# Minibinder variants against an archaeal TfoX/Sxy family protein

Target, a TfoX/Sxy family protein from Archaea: MVDSCILAYSKAAVSRGCLKYYDKEKMIDIQKAFEAEVLKWKGVSSRPMMGCLCYFYNRKFIGFLVTDGIVLMKLSEKDQTSLKEKFGGKPFEMAGQTGRLWVTPLKGPRDVRSVMPFVRKRYEDVSSNPAKT

Starting minibinder: SVFDGMDPEEREFAKELLKEEESFGFPDEVRLFVLELAAKRAAKAKTKQKRYKLIAKGVMNLLVRLILKLIDDDNLDPDDPEALKKEALKQYQ

Co-folded model of the target and the binder:
Amino acid sequence: MVDSCILAYSKAAVSRGCLKYYDKEKMIDIQKAFEAEVLKWKGVSSRPMMGCLCYFYNRKFIGFLVTDGIVLMKLSEKDQTSLKEKFGGKPFEMAGQTGRLWVTPLKGPRDVRSVMPFVRKRYEDVSSNPAKT
Amino acid sequence: SVFDGMDPEEREFAKELLKEEESFGFPDEVRLFVLELAAKRAAKAKTKQKRYKLIAKGVMNLLVRLILKLIDDDNLDPDDPEALKKEALKQYQ
């Protein structure tokens, strides 16, 4: 009884807000294309976090890869609209919250070019003012 | 330690929960602190089944809220356990 209840609670909690979102084998070509650009940028590094591959300028998030997509943050309303209308961007829900994060599909390494301007803009924002709040 | 107040069944539940959230990538000190906070809130539950549910829900909610805060707050350091524990306590309240 207790073991079954524990498994049900754990799976439900994980599946709603904490799923691991990164299949490295499926994403290898997209990751290579993405990193060929962003790891050239001064101060950019990657590390696993949230079950995904997260990219930072120093200690500040600039974006993260999930299976078949990229999650972007701190987009202006104009950029949110552009991402939605041109590249299939959608709000990314986390812990019942929306509107903070956006996910855009990446079906292959070619799609990396389409999202790169959004990633670059975030990078420039955090790298030109490291103390920005 | 948070485990000192747990019987063997509860410790096994807590260990399984910690293993499931390992992929979040937080320092062990933060993970244990978050578990402690969730366990405190769940201590009011009248059955073990309800208590375990509250612990799991509390841990996952706090960890996801920490992630969202890391994304929103460019000054929060993901490698600073004290800052993360301080933020977790703030979110807990």
């Amino acid at each position: 009884m207790v073991d079954s209840c524990i498994l049900a609670y754990s799976k439900a909690a994980v599946s709603r807000g904490c799923l691991k979102y990164y299949d490295k084998e499926k994403m290898i070509d997209i990751q290579k294309a993405f990193e060929a650009e962003v790891l050239k940028w001064k101060g950019v590094s990657s590390r696993p976090m949230m079950g995904c591959l997260c990219y930072f300028y120093n200690r500040k998030f600039i974006g993260f890869l999930v299976t078949d997509g990229i999650v972007l943050m701190k987009l202006s309303e104009k950029d949110q609209t552009s991402l939605k209308e041109k590249f299939g961007g959608k709000p990314f829900e986390m812990a019942g919250q929306t509107g903070r994060l956006w996910v855009t599909p990446l079906k292959g390494p070619r799609d990396v070019r389409s999202v790169m301007p959004f990633v670059r803009k975030r990078y420039e924002d955090v790298s030109s003012n490291p103390a920005k709040t | 330690s948070v485990f000192d107040g747990m019987d063997p069944e509860e410790r096994e539940f807590a260990k399984e929960l910690l293993k499931e959230e390992e992929s979040f990538g937080f320092p062990d000190e933060v993970r244990l602190f978050v578990l402690e906070l969730a366990a405190k809130r769940a201590a009011k539950a009248k059955t073990k089944q309800k208590r375990y549910k509250l612990i799991a829900k509390g841990v996952m909610n706090l960890l996801v809220r920490l992630i969202l805060k890391l994304i929103d707050d460019d000054n929060l350091d993901p490698d600073d356990p004290e800052a993360l524990k301080k933020e977790a306590l703030k979110q807990y309240q």

All structures were predicted, and every binding outcome was computed from their interfaces rather than measured.

## Trial 1: Leu68→Phe and Asp77→Leu

In the starting binder, the first template, Leu68 in helix 3 touched target Met94, and loop residue Asp77 formed a salt bridge with target Arg59. The predicted effect of the two mutations on binding was about neutral. Phe68 kept target Met94 and added Gln97, Arg100 and Leu101. Leu77 made no stable contact, and binder Asp79 switched from target Arg47 to Arg59. Gains and losses may have cancelled, and neither mutation was kept.

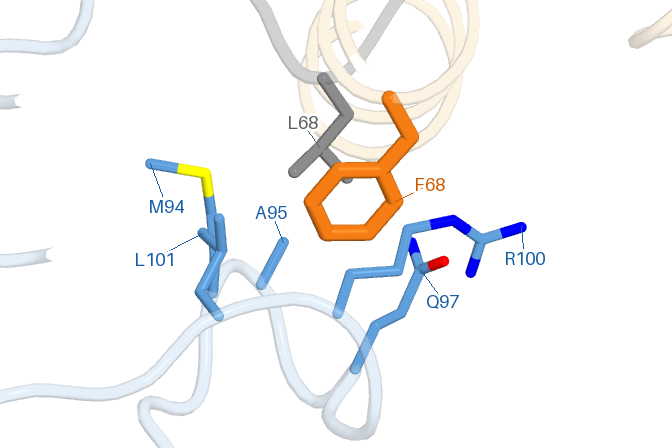
Leu68→Phe, with the old side chain gray, the new one orange, and target residues including Met94, Gln97, Arg100 and Leu101 blue. In every panel, a dashed line is a polar contact in that particular model; some don't hold up in repeat predictions, and the text doesn't count them.

## Trial 2: Gln49→Leu

Binder Gln49, in helix 3, had no consistent partner on the target. Leucine was predicted to make the binder neither tighter nor looser. The pose moved, but Leu49 also stayed clear of the target, which probably explained the indifference. The template was unchanged.

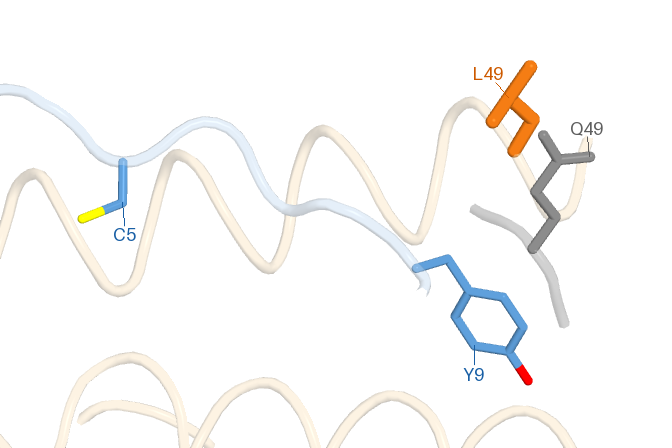
Gln49→Leu, shown with target Cys5 and Tyr9.

## Trial 3: Asn75→Val

Binder loop residue Asn75 only grazed target Lys132 and Thr133. With valine, modelled binding held steady. Val75 rested against target Thr133, and binder Glu20 reached target Tyr9. Contact with the very end of the target chain apparently added little, and Asn75 stayed.

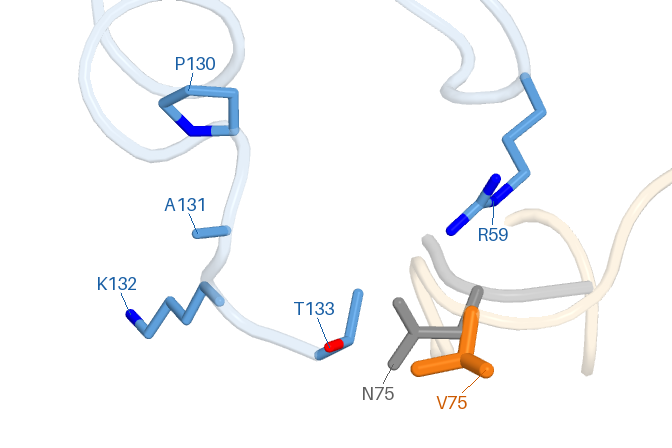
Asn75→Val, with target Arg59 and Pro130 through Thr133.

## Trial 4: Leu70→Ala

Binder Leu70, in helix 3, lay against target Phe61. When it was shortened to alanine, predicted binding improved. Ala70 hardly reached that ring, but the binder resettled: its Pro78 met target Phe61, and its Gly25 backbone hydrogen-bonded to target Arg47. Removing bulk plausibly let the neighbouring loops seat more closely. This variant became the template.

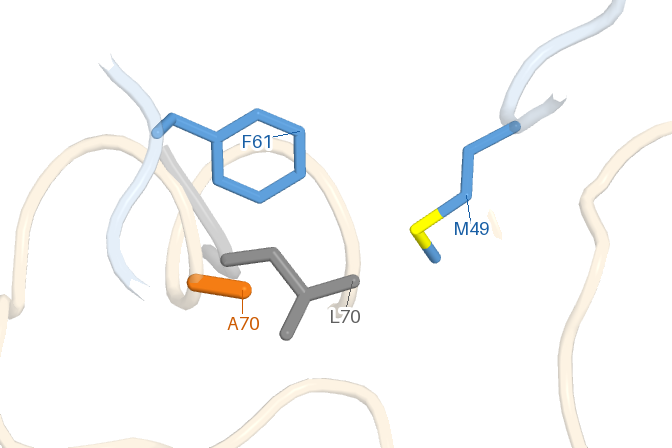
Leu70→Ala, beside target Met49 and Phe61.

## Trial 5: Ile67→Leu and Leu68→Glu

In helix 3 of the template, Ile67 touched target Met50, and Leu68 touched target Met94 and Gln97. The double variant's computed affinity decreased. Leu67 contacted target Met50 and Met94, while Glu68 only brushed target Gln97 and Arg100, and binder Pro78 left target Phe61. Placing a carboxylate where leucine had covered a methionine was a likely cost, though neither mutation was tested alone. Both were dropped.

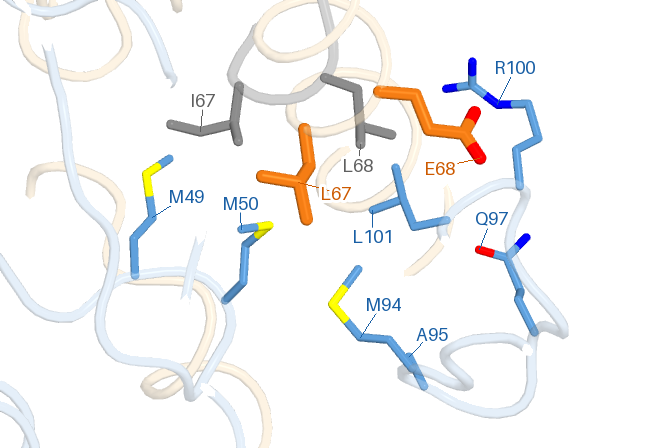
Ile67→Leu and Leu68→Glu, with target Met50, Met94, Gln97 and Arg100.

## Trial 6: Ala56→Leu

Binder Ala56, in helix 3, made no lasting target contact. Upon its mutation to leucine, the complex was predicted to form about as readily. Binder Leu56 and Glu20 both reached target Tyr9 in an adjusted pose, but this patch may have been too peripheral to matter. The template kept alanine.

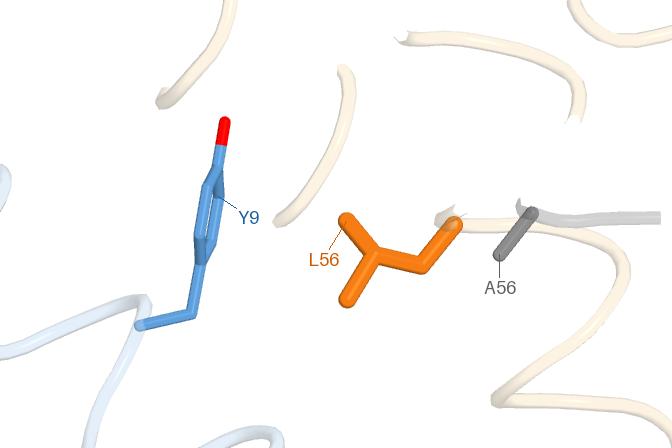
Ala56→Leu, next to target Tyr9.

## Trial 7: Asp74→Glu

Binder loop residue Asp74 leaned on target Lys60 and formed salt bridges with target Lys74 and Arg122. The predicted effect of glutamate, judged against the template, was a reduction in binding. Glu74 kept the same partners, so the contacts did not explain the loss. The pose moved, perhaps to accommodate the extra methylene. Aspartate was retained.

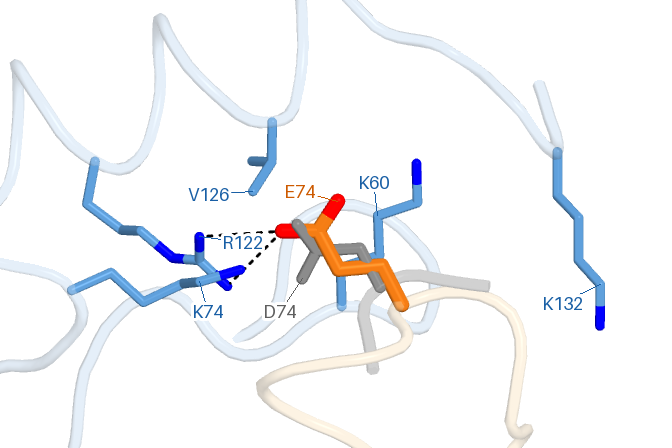
Asp74→Glu, among target Lys60, Lys74 and Arg122.

## Trial 8: Gly25→Leu

Binder Gly25, in the loop after helix 1, hydrogen-bonded through its backbone to target Arg47. Leucine was predicted to make a looser binder than the template. Leu25 lay against target Met49 and Phe61 in a different pose, without that hydrogen bond. Glycine fits tight spaces and adopts backbone angles that other residues resist, and either property could have mattered. The mutation was discarded.

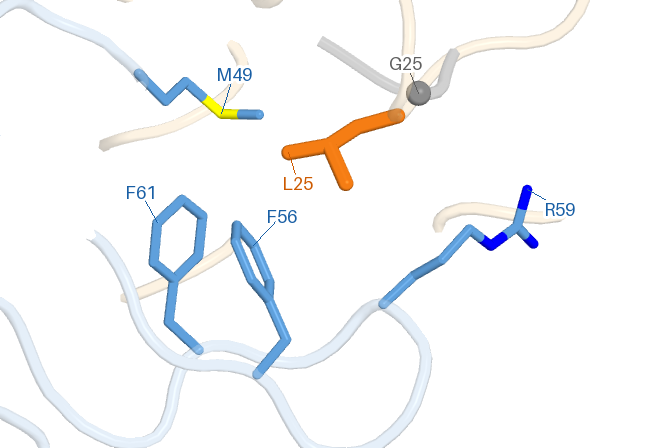
Gly25→Leu, with the old binder laid onto the new pose near target Met49, Phe56, Arg59 and Phe61.

## Trial 9: Ile71→Val and Pro78→Gln

Binder Ile71, in helix 3, nestled among target Met50, Phe61, Met73 and Leu101, while loop residue Pro78 touched target Met49, Arg59 and Phe61. With both mutations, modelled binding weakened. Val71 no longer reached target Met50 or Leu101. Gln78 hydrogen-bonded to the backbone of target Arg59 but left Phe61, and binder Gly25 lost its bond to target Arg47. Thinner hydrophobic packing was a plausible cause, though it could not be assigned to either mutation. Neither was kept.

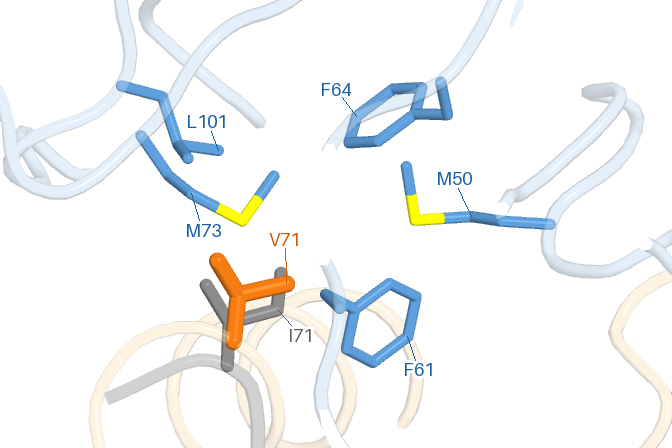
Ile71→Val, with target Met50, Phe61, Phe64, Met73 and Leu101.

## Trial 10: Glu20→Leu

Binder Glu20, in helix 1, had touched target Ser10 and Val14 in the starting design but had no regular partner in the current template. As for leucine at this position, predicted binding improved. The pose shifted, yet Leu20 found no regular partner either, leaving the gain unexplained by contacts. The mutation joined Ala70 in the template.

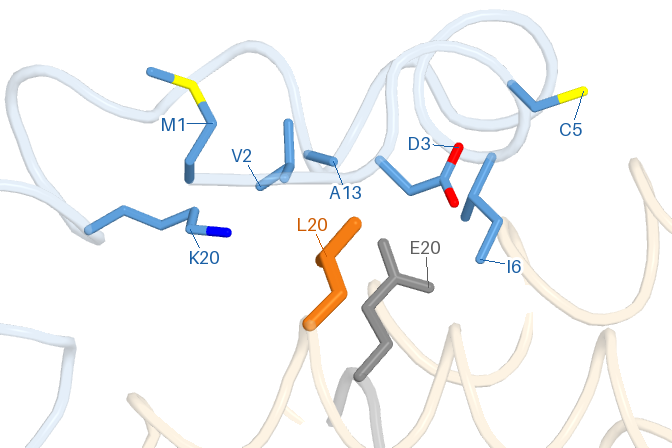
Glu20→Leu, with target residues including Cys5, Ile6 and Ala13.

## Trial 11: Leu17→Trp and Ser23→Thr

Binder Leu17, in helix 1, had no stable target contact, whereas loop residue Ser23 formed backbone-to-backbone hydrogen bonds with target Met50 and Gly51. The variant's computed affinity fell far below the template's. Neither new residue held on to the target, so those bonds were gone, and binder Ile71 lost target Met50. The branched threonine may have disturbed the loop, or the bulky tryptophan may have displaced the helix. The template stood.

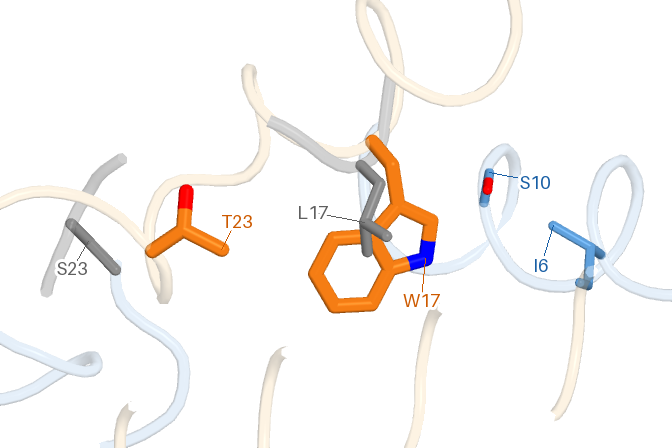
Ser23→Thr and Leu17→Trp, with the old binder laid onto the new pose near target Ile6 and Ser10.

## Trial 12: Leu17→Trp and Gly25→Leu

In the template, Leu17 lacked a target partner, and the Gly25 backbone bonded to target Arg47. Upon mutation of both, the complex was predicted to form far less readily. Trp17 reached target Tyr9, and Leu25 met target Met49, Phe56, Arg59 and Phe61. However, binder residues 23 to 25 lost their backbone hydrogen bonds to the target. The added packing apparently could not compensate for an unseated loop, consistent with Gly25→Leu alone, although tryptophan may have contributed. Both mutations were dropped.

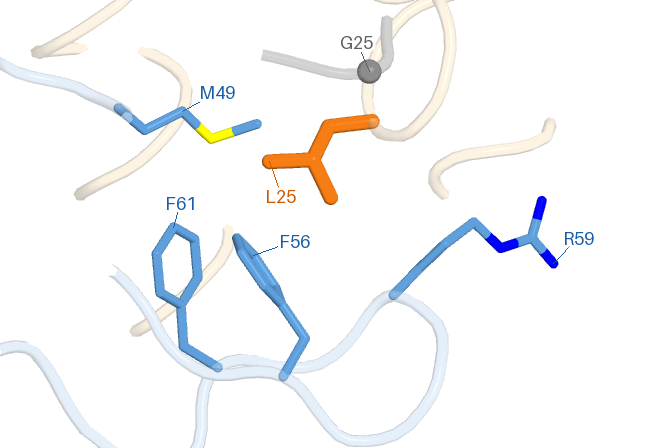
Gly25→Leu, with target Met49, Phe56, Arg59 and Phe61 and the old binder superposed on the new pose.

## Trial 13: Gly25→Gln

Binder Gly25, with its backbone bond to target Arg47, was next replaced by a polar residue. The predicted effect on binding was a large reduction. Gln25 touched target Pro48 instead, and binder Ser23 and Ile71 both lost their links to target Met50. Since leucine had also fared poorly, the trouble probably lay in giving up glycine's small size or flexibility, whatever the replacement's polarity. Glycine stayed.

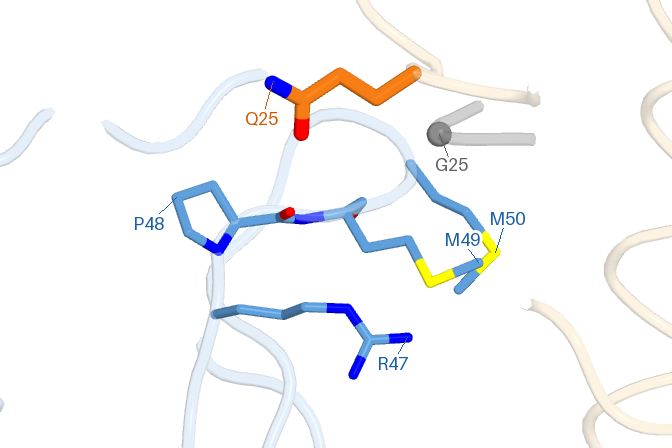
Gly25→Gln, alongside target Arg47, Pro48, Met49 and Met50.

## Trial 14: Ala70→Phe

Binder Ala70, in helix 3, only skimmed target Phe61. Phenylalanine was predicted to make a much looser binder. Its ring contacted target Phe56, Arg59 and Phe61, but binder Pro78 lost target Phe61 and binder Ile71 lost target Met50. Like the original leucine, a large residue here seemed to compete with Pro78 for the same surface. The template kept Ala70.

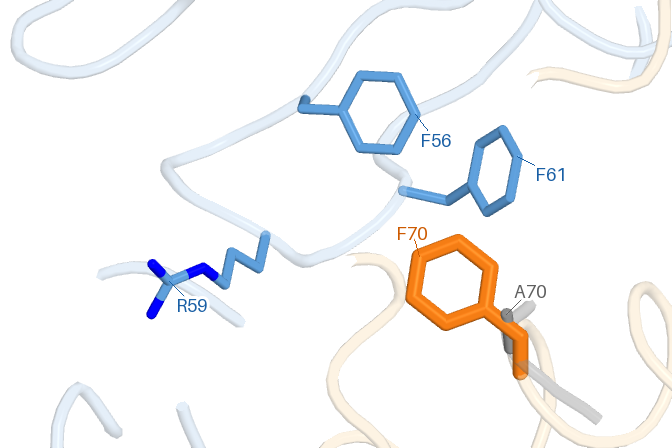
Ala70→Phe, with target Phe56, Arg59 and Phe61.

## Trial 15: Tyr52→Met and Ile67→Phe

In binder helix 3, Tyr52 had no persistent target contact, and Ile67 touched only target Met50. With the two mutations, modelled binding improved. Met52 remained off the interface, while Phe67 reached target Met49, Met50, Cys54, Phe61, Phe64 and Met94. Binder Phe24, Phe26 and Leu63 also closed around target Met50, although binder Ile71 left it and Ser23 lost its backbone bonds. An aromatic ring suits a pocket lined with sulfur-bearing and aromatic side chains, but its contribution was not separated from that of Met52. Both entered the template.

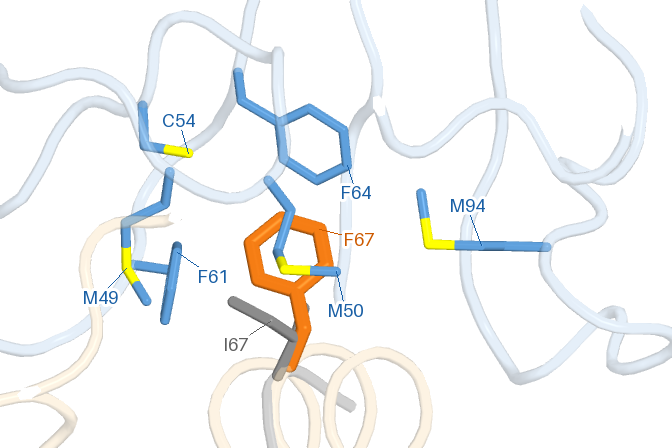
Ile67→Phe, among target Met49, Met50, Cys54, Phe61, Phe64 and Met94.

## Trial 16: Asp74→Gln and Pro78→Glu

In the binder loop after helix 3, Asp74 touched target Lys60 and paired with target Lys74 and Arg122, while Pro78 rested on target Met49, Arg59 and Phe61. When both were replaced, predicted binding suffered badly. Gln74 traded the salt bridges for hydrogen bonds to the backbone of target Lys74 and Leu75. Glu78 contacted target Lys60 and Phe61 and took up a salt bridge with Lys74. In the shifted pose, binder Phe67 lost target Phe61, and binder Asp72 lost its bond to target Lys74. The rearranged charges may have pulled helix 3 out of position, and neither mutation was kept.

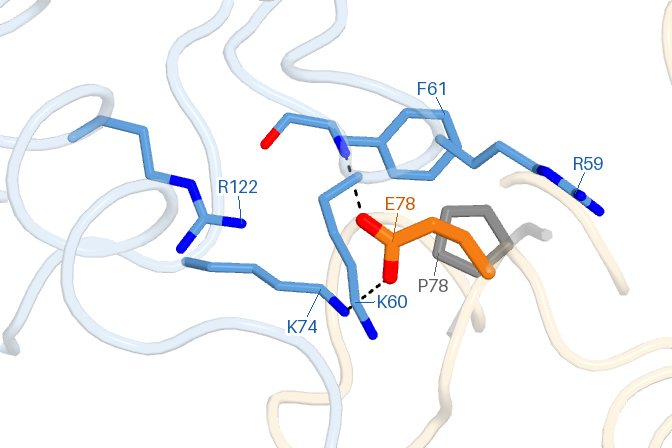
Pro78→Glu, with the old binder laid onto the new pose near target Arg59, Lys60, Phe61, Lys74 and Arg122.

## The resulting design and the target's preferences

The best design carried Glu20→Leu, Tyr52→Met, Ile67→Phe and Leu70→Ala. It was predicted to bind far better than the starting design, and its interface was modelled with confidence.

Final sequence: SVFDGMDPEEREFAKELLKLEESFGFPDEVRLFVLELAAKRAAKAKTKQKRMKLIAKGVMNLLVRLFLKAIDDDNLDPDDPEALKKEALKQYQ

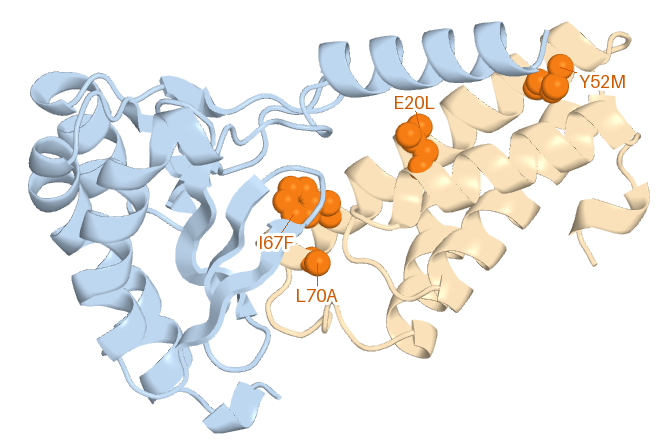
The whole final complex, with the target pale blue, the binder pale orange and side chains that differ from the start as orange spheres.

The predictions favored a hydrophobic face on binder helix 3, with bulk in the right places. Phe67 filled the pocket around target Met50, Phe61, Phe64 and Met94, and binder Ile71 reached on toward target Met73 and Leu101. Position 70 did best small, apparently leaving room for binder Pro78 against target Phe61. Leu20 was favored for no evident structural reason, and Met52 and Phe67 were tested only together.

Two binder loops flanked this core. In one, the predictions favored glycine at 25, with the backbones of Phe24 and Gly25 bonded to target Met50 and Arg47. In the other, they favored keeping Pro78 and the short acidic Asp74 facing target Lys74 and Arg122, while binder Asp77 and Asp79 paired with target Arg59 and Arg47.

The predictions argued against leucine or glutamine at binder position 25, bulk at 70 and a longer acid at 74. Trp17, Thr23, Leu67, Glu68, Val71, Gln74 and replacements of Pro78 were also disfavored, though only within paired mutations. Extra contacts alone were a poor guide, since several larger side chains touched more of the target while displacing interactions the binder already had.